Biochemist: The target is a bacterial YCII-related domain-containing protein: MFVLLLKFSDNKAQAVQFMDGHKAWIQRGLQDGIFLLIGSLQPNRGGGILAHNTTLSDLERRVRDDPFVAEKVVTAEILEITPTMADTRLEFLLG

The starting antibody Fv, numbered sequentially along each chain, is: VH: QITLKESGPTLVKPTQTLTLTCTFSGFSHNEALLQDSWIRQPPGKALEWLASIDYDDHKFYNPSLKSRLTVTKDTSKNQVVLTMTNMDPVDTATYYCARDRLSDEVYWGQGTLVTVSS VL: DIQMTQSPSSLSTSVGDRVTITCRASQDIDDDLAWYQQKPGKAPKLLIYDATVLQSGVASRFSGSGSGTDFTFTISSLQPEDVATYFCQQDRRYPFTFGQGTKLEIK

Predicted starting complex, target first:
């Protein structure tokens, strides 16, 4: 599984222009079963996404399609986690 | 012209509930990734952060005051509202609203002095 | 909570002098520190963010340095319009906290 960090970058002031495309990109990730959780990095540092059921290279291609990444509203960092233990509600990640 | 204006009572009795409204003007209504905050300054003392509300309606409160504070926003009126319960004379301060546009600009209102006395 | 300790509490100096104000955080805040100017009866004005970055439209005589727990704000050559209270603020962790301020006056 992956932690995707979308940290605000040089063009963060342009967010309003690309917000609709960014939200559509998030919805596609959810609908494709790749994104599990989307939230805000606190305090006021950008966005975070938990992703699974993908490879690193496929996730990197997906991330490049985000208008926020393409237009440098955010920069993306991908952290890979190999799950070792999980709460019963998240045991599906252990496969 | 970008402005923030705090409004509400300037005199409040102990135990009463304070309601302050911040009205924003001069911002485009499509601005994303805004965070609005309430900050107070007792006379001659440091600024104290009270609460924030972000563009996704997430709310954050100073833990020392959390049981007394509520922050809400009304995007149709371009307003953010602070409610603070059980006011005490030690809560006498100038209350500011502020907006962070994530373009590294932070806009502050002029502040409103709220006096709490019998 | 992260406490911000600012020094000195007040300072009186002459036009053209170099002014130095320090701020210490009770724990590591990396570079998540802002410096504000507040004139009497006015709202605070952001001068410096991320410890060292000058806000747009702010005069180049203002500067900031430091990281971690120890931060310095400098006015290279004091001007008459710089009479104000200056304070630091951390935005590393909630609750956001402020220094007590330094009141700057001209002799």
């Amino acid at each position: 599984m992956f932690v995707l960090l979308l940290k605000f970058s040089d063009n963060k002031a342009q967010a309003v222009q690309f917000m609709d495309g960014h939200k559509a990109w998030i919805q596609r990730g959810l609908q494709d079963g790749i994104f599990l959780l989307i939230g805000s990095l606190q305090p006021n540092r950008g966005g975070g996404i938990l992703a699974h059921n993908t490879t690193l290279s496929d996730l990197e291609r997906r991330v490049r399609d985000d208008p926020f990444v393409a237009e440098k509203v955010v920069t993306a960092e991908i952290l890979e986690i190999t799950p070792t233990m999980a709460d019963t509600r998240l045991e599906f990640l252990l496969g | 012209q970008i402005t923030l204006k705090e409004s509400g009572p300037t005199l409040v009795k102990p135990t009463q509930t304070l309601t302050l409204t911040c009205t924003f003007s001069g911002f485009s209504h499509n601005e994303a990734l805004l965070q609005d905050s309430w900050i107070r300054q007792p006379p001659g003392k440091a600024l104290e952060w009270l609460a924030s509300i972000d563009y996704d309606d997430h709310k954050f409160y100073n833990p020392s005051l959390k049981s007394r504070l509520t922050v809400t926003k009304d995007t149709s009126k371009n307003q953010v509202v602070l409610t603070m319960t059980n006011m005490d004379p030690v809560d006498t301060a100038t209350y500011y609203c502020a907006r962070d546009r994530l373009s590294d600009e932070v806009y502050w209102g002029q502040g409103t002095l709220v006096t709490v006395s019998s | 909570d992260i406490q911000m300790t600012q020094s000195p509490s007040s300072l009186s100096t002459s036009v053209g002098d170099r002014v130095t104000i320090t701020c210490r955080a009770s724990q590591d805040i990396d570079d998540d520190l802002a410096w504000y100017q507040q004139k009497p009866g006015k709202a605070p004005k952001l001068l410096i963010y991320d410890a060292t970055v000058l806000q747009s439209g702010v005069a180049s005589r203002f500067s900031g340095s430091g990281s971690g727990t120890d931060f310095t704000f400098t006015i290279s050559s004091l001007q008459p319009e710089d009479v104000a209270t200056y304070f630091c603020q951390q935005d590393r962790r909630y609750p956001f906290t402020f220094g007590q301020g330094t009141k700057l006056e001209i002799k």

Structural biologist: All structures and effects of sequence changes here are inferred from predictions, not measured.

Biochemist: Light Tyr94 hydrogen-bonds to target Gln42 and rests against it and Pro43. Does threonine in its place make a stronger binder?

Structural biologist: No, far weaker in the prediction, with no reliable binding pose. Threonine probably cannot reach as far as the ring.

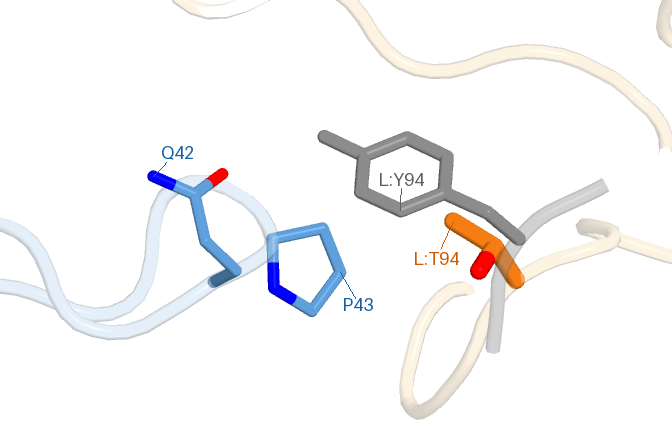
Threonine (orange) in place of light Tyr94 (gray), with target Gln42 and Pro43 (blue). Each close-up shows one of several predicted models, with close polar atoms joined by dashes; the description keeps to bonds found in a majority of the models.

Biochemist: Heavy Asp104 forms a salt bridge with target Lys12. Does isoleucine in its place make binding less effective?

Structural biologist: No, predicted binding is far more effective, and this becomes the baseline. Isoleucine lies against target Lys12 and Ala13, while heavy Arg101 gains contact with target Val16. Covering lysine's hydrocarbon stem may be worth more here than pairing with its charge.

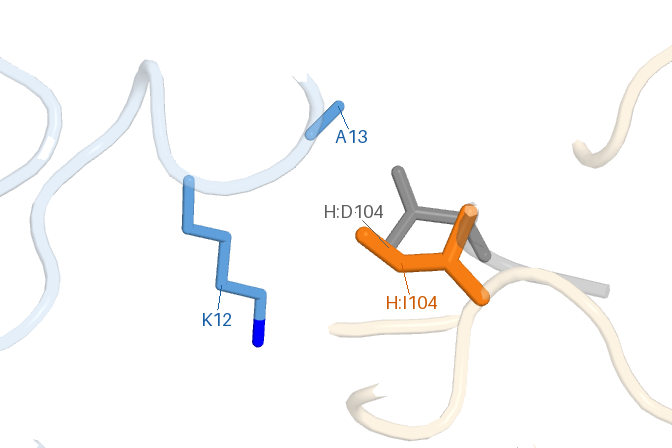
Isoleucine in place of heavy Asp104, the old binder overlaid on the new pose, with target Lys12 and Ala13.

Biochemist: Light Phe96 sits against target Pro43. Does tryptophan there favour or disfavour binding?

Structural biologist: It is predicted to disfavour binding. Tryptophan only grazes Pro43, and light Tyr94 loses its hydrogen bond to target Gln42, suggesting that the larger ring disturbs its neighbours.

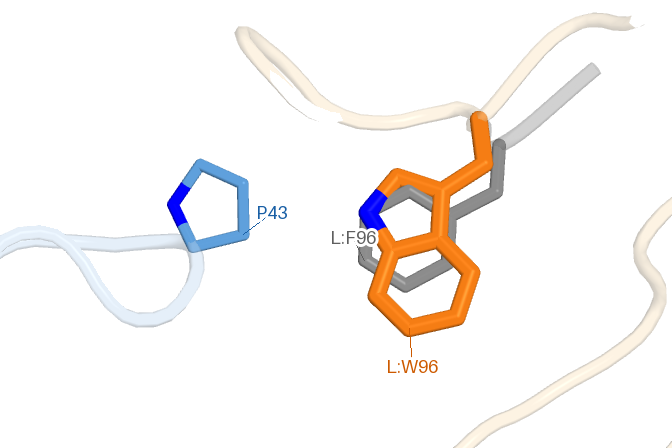
Tryptophan in place of light Phe96, with target Pro43.

Biochemist: How would you categorise lysine in place of heavy Leu33, which touches target Met19?

Structural biologist: As sharply reducing predicted affinity. Lysine still touches Met19, so the contacts don't explain it, though partly burying a charge could be costly.

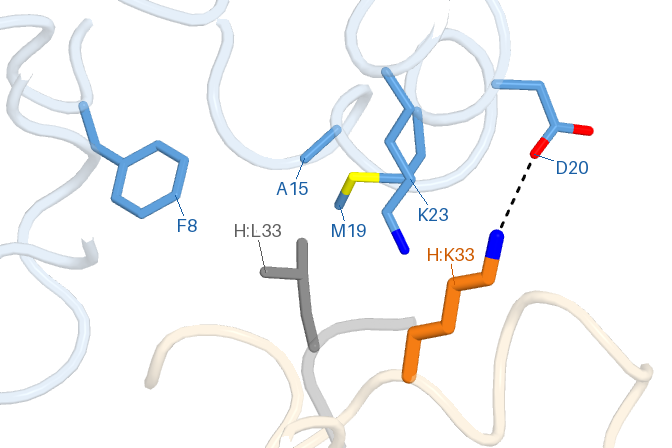
Lysine in place of heavy Leu33, with target Phe8, Ala15, Met19, Asp20 and Lys23.

Biochemist: Light Arg92 makes a backbone hydrogen bond with target Arg45, their positive charges close together. What does asparagine there do to affinity?

Structural biologist: It leaves predicted affinity about the same. Asparagine just brushes target Pro43 and Arg45; relief from repulsion may offset the lost bond.

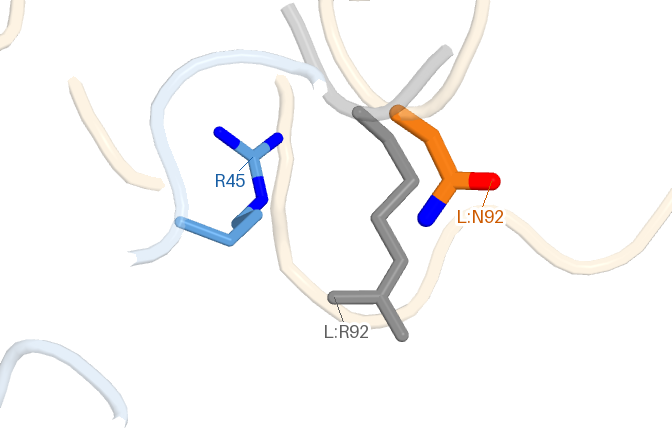
Asparagine in place of light Arg92, with target Arg45.

Biochemist: Light Asp91 also has a backbone hydrogen bond with target Arg45. What's the verdict on tryptophan there?

Structural biologist: Neutral, as modelled. Tryptophan skims target Pro43 and Asn44. Target Arg45 loses its salt bridge with light Asp32 but gains packing from light Arg92, perhaps an even trade.

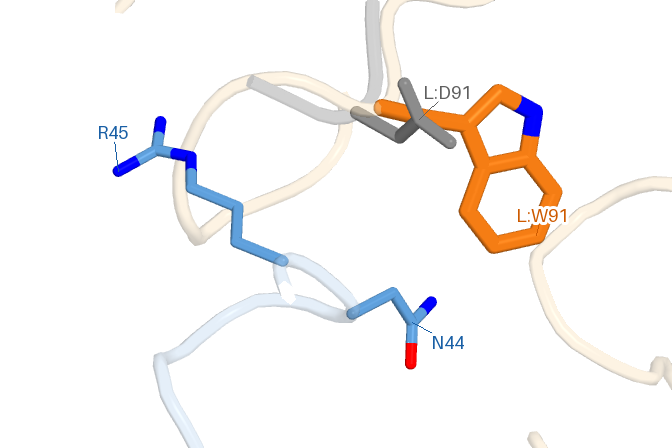
Tryptophan in place of light Asp91, with target Asn44 and Arg45.

Biochemist: Heavy Leu102, in CDR-H3, contacts target Phe8, Lys12 and Asn44. Is the isoleucine variant a stronger binder than the baseline?

Structural biologist: No, it is predicted to be equivalent. Isoleucine keeps Phe8 and Lys12, adding a backbone hydrogen bond to the latter, while heavy Gln35 bonds to Asn44. A similarly sized hydrophobic residue apparently serves as well, and the baseline stays.

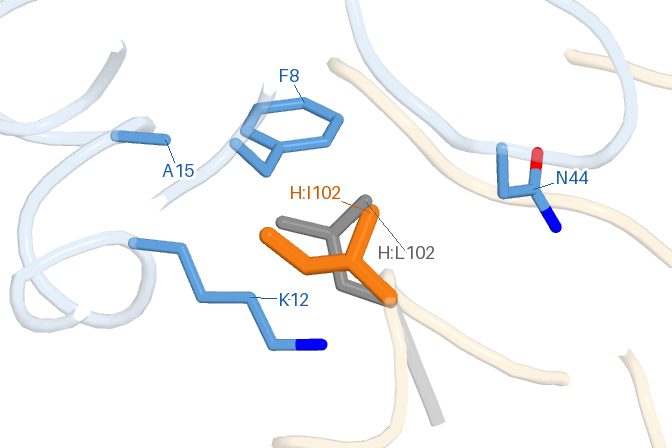
Isoleucine in place of heavy Leu102, with target Phe8, Lys12, Ala15 and Asn44.

Biochemist: Does valine in place of light Phe96, the ring against target Pro43, make binding less effective?

Structural biologist: Yes, modelled binding is weaker. Valine makes no lasting target contact, probably because it is too short.

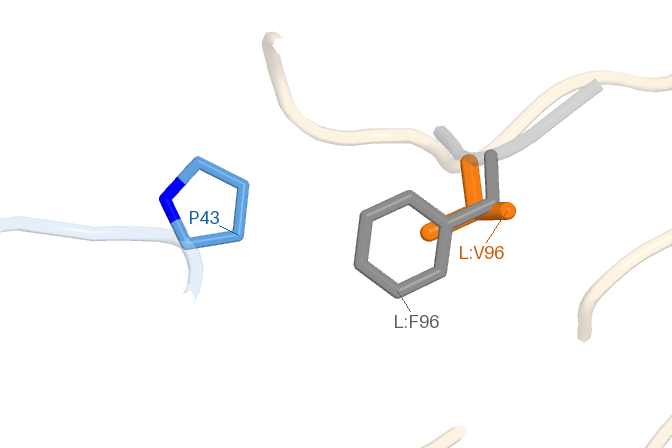
Valine in place of light Phe96, with target Pro43.

Biochemist: And does tyrosine in place of light Phe96 favour or disfavour binding at that proline?

Structural biologist: Neither, by the prediction. Tyrosine keeps the packing on target Pro43, which seems to suit a six-membered aromatic ring.

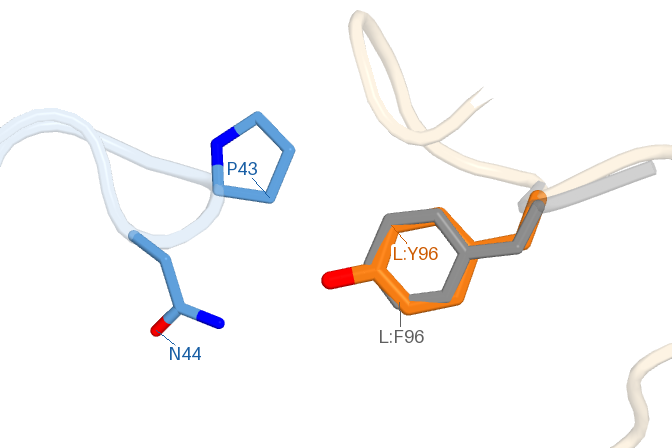
Tyrosine in place of light Phe96, with target Pro43 and Asn44.

Biochemist: Returning to light Asp91 and its backbone bond with target Arg45, how would you class serine there?

Structural biologist: As neutral for predicted affinity. Serine hardly reaches target Pro43, while light Arg92 settles against Arg45. With both serine and tryptophan tolerated, this side chain appears to matter little.

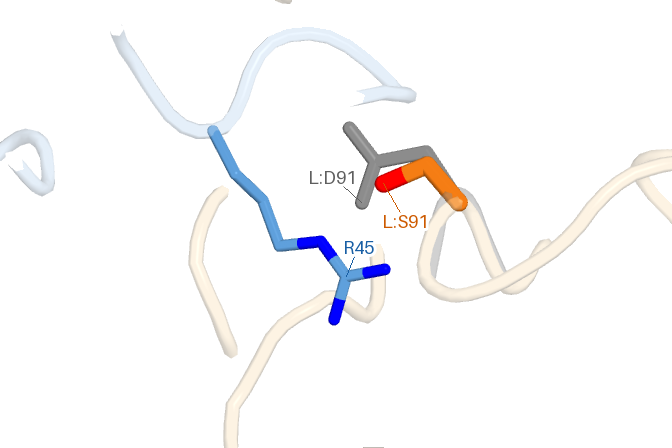
Serine in place of light Asp91, with target Arg45.

Biochemist: Heavy Leu102 touches target Phe8, Lys12 and Asn44, and light Phe96 touches target Pro43. What happens to affinity with glycine in place of Leu102 plus leucine in place of Phe96?

Structural biologist: Predicted affinity falls steeply, and no dependable pose emerges. Lost packing is a plausible cause, but neither substitution appears alone, so their shares are unknown.

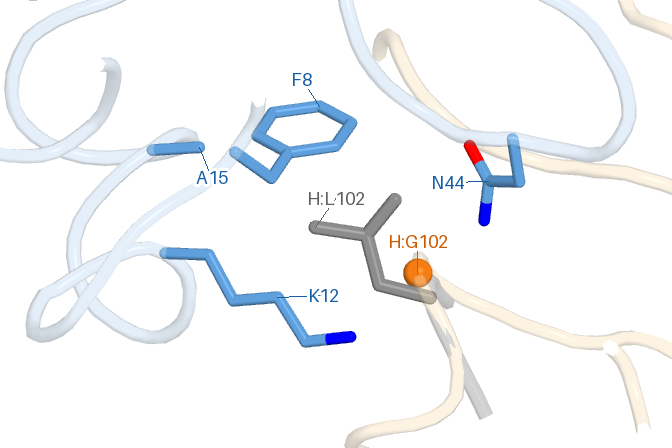
Glycine in place of heavy Leu102, with target Phe8, Lys12, Ala15 and Asn44.

Biochemist: What's the verdict on tryptophan in place of heavy Leu102, against those same three residues?

Structural biologist: Unfavourable, with far weaker predicted binding. Yet tryptophan touches target Phe8, Ala15, Met19 and Asn44 and makes a backbone hydrogen bond with Lys12, while heavy Leu33 reaches target Val16. The contacts don't explain the loss; the ring may be too bulky.

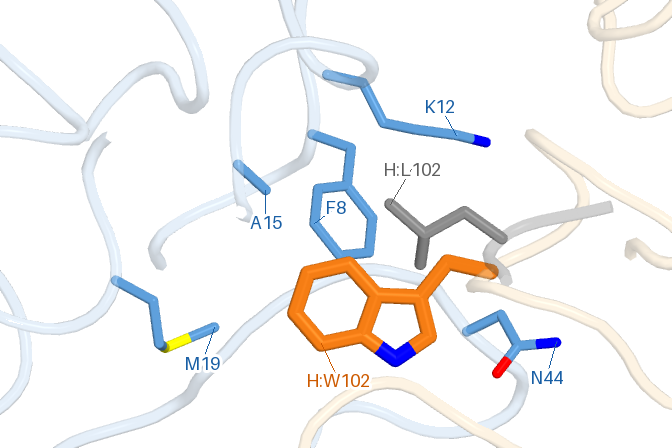
Tryptophan in place of heavy Leu102, with target Phe8, Lys12, Ala15, Met19 and Asn44.

Biochemist: Heavy Ile104 lies against target Lys12 and Ala13. Is the tyrosine variant stronger?

Structural biologist: No, computed binding is about equal, so isoleucine stays. Tyrosine covers the same residues, suggesting that nonpolar surface matters more than exact shape.

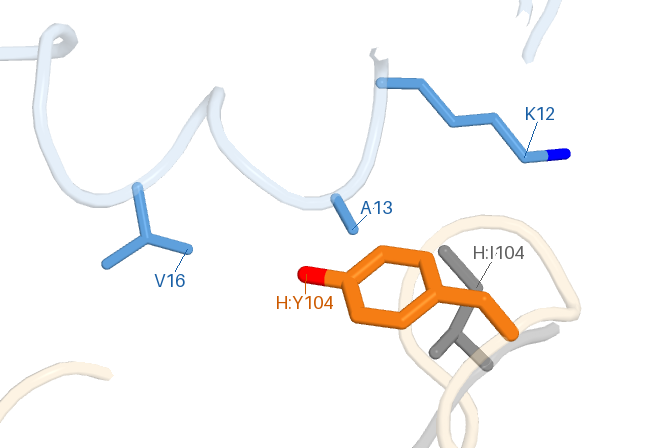
Tyrosine in place of heavy Ile104, with target Lys12, Ala13 and Val16.

Biochemist: Heavy Ala32 touches target Met19, while heavy Asp56 has no consistent contact. Does tyrosine in place of Ala32, with glutamate in place of Asp56, make binding less effective?

Structural biologist: No, more effective as predicted, and both enter the baseline. Tyrosine spreads across the target helix at Val16, Met19, Asp20 and Lys23, hydrogen-bonding to Asp20. Glutamate only grazes target Ser40. The broader coverage may help, but neither substitution can be credited separately.

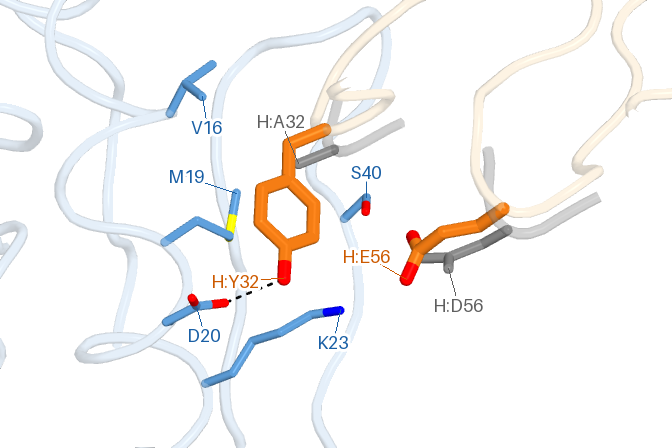
Tyrosine and glutamate in place of heavy Ala32 and Asp56, with target Val16, Met19, Asp20, Lys23 and Ser40.

Biochemist: Light Asp32 forms a salt bridge with target Arg45. What does glycine there do to affinity?

Structural biologist: It raises predicted affinity and joins the baseline. Glycine scarcely meets Arg45, while light Tyr94 gains packing on target Gln42. An exposed salt bridge is often worth little, and removing the side chain may let the nearby loops fit better.

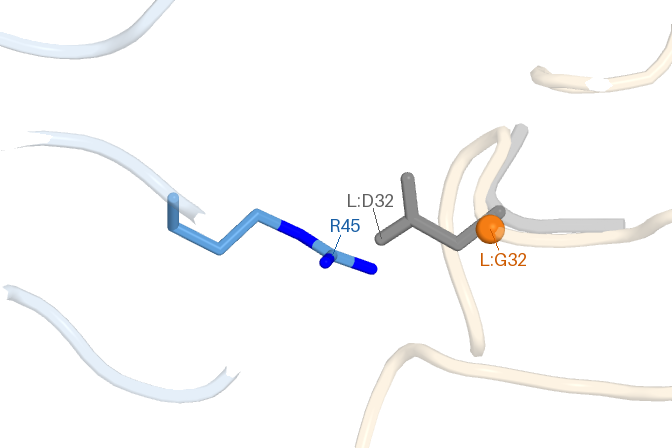
Glycine in place of light Asp32, with target Arg45.

Biochemist: Light Tyr94 still hydrogen-bonds to target Gln42 and packs against it and Pro43. What's the verdict on valine there?

Structural biologist: Unfavourable: predicted binding is far weaker. Valine holds no stable contact and, like threonine, is probably too short.

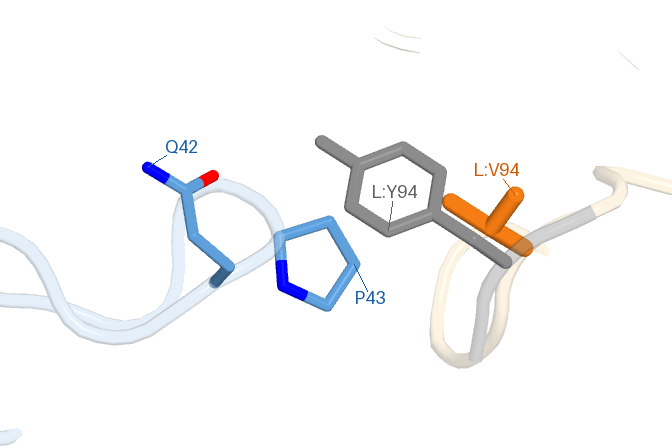
Valine in place of light Tyr94, with target Gln42 and Pro43.

Biochemist: Which variant ranks best overall?

Structural biologist: The one combining heavy Tyr32, Glu56 and Ile104 with light Gly32, predicted to bind far better than the start, with a confidently modelled interface: VH: QITLKESGPTLVKPTQTLTLTCTFSGFSHNEYLLQDSWIRQPPGKALEWLASIDYEDHKFYNPSLKSRLTVTKDTSKNQVVLTMTNMDPVDTATYYCARDRLSIEVYWGQGTLVTVSS VL: DIQMTQSPSSLSTSVGDRVTITCRASQDIDDGLAWYQQKPGKAPKLLIYDATVLQSGVASRFSGSGSGTDFTFTISSLQPEDVATYFCQQDRRYPFTFGQGTKLEIK

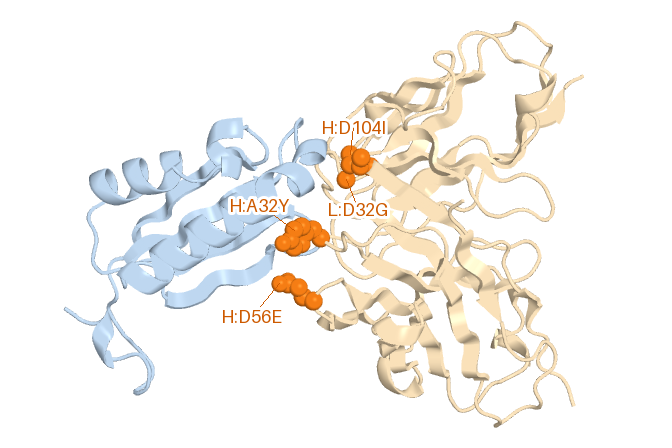
The final complex, target pale blue and binder pale orange, with side chains that differ from the start as orange spheres.

Biochemist: So what does this target want from a binder?

Structural biologist: The predictions favour well-fitted packing over charge pairing. Target Gln42 and Pro43 call for aromatic rings from CDR-L3: tyrosine at light 94, and phenylalanine or tyrosine at light 96. Around target Phe8, Lys12, Ala13 and Met19, the preference is for leucine at heavy 33, leucine or isoleucine at heavy 102, and isoleucine or tyrosine over aspartate at heavy 104. Heavy Tyr32 extends along the helix, though its support comes only alongside heavy Glu56. Near target Arg45, light 91 and 92 tolerate change, and glycine outranks aspartate at light 32.

The predictions argue against short side chains at light 94 and 96, tryptophan at light 96 or heavy 102, and lysine at heavy 33.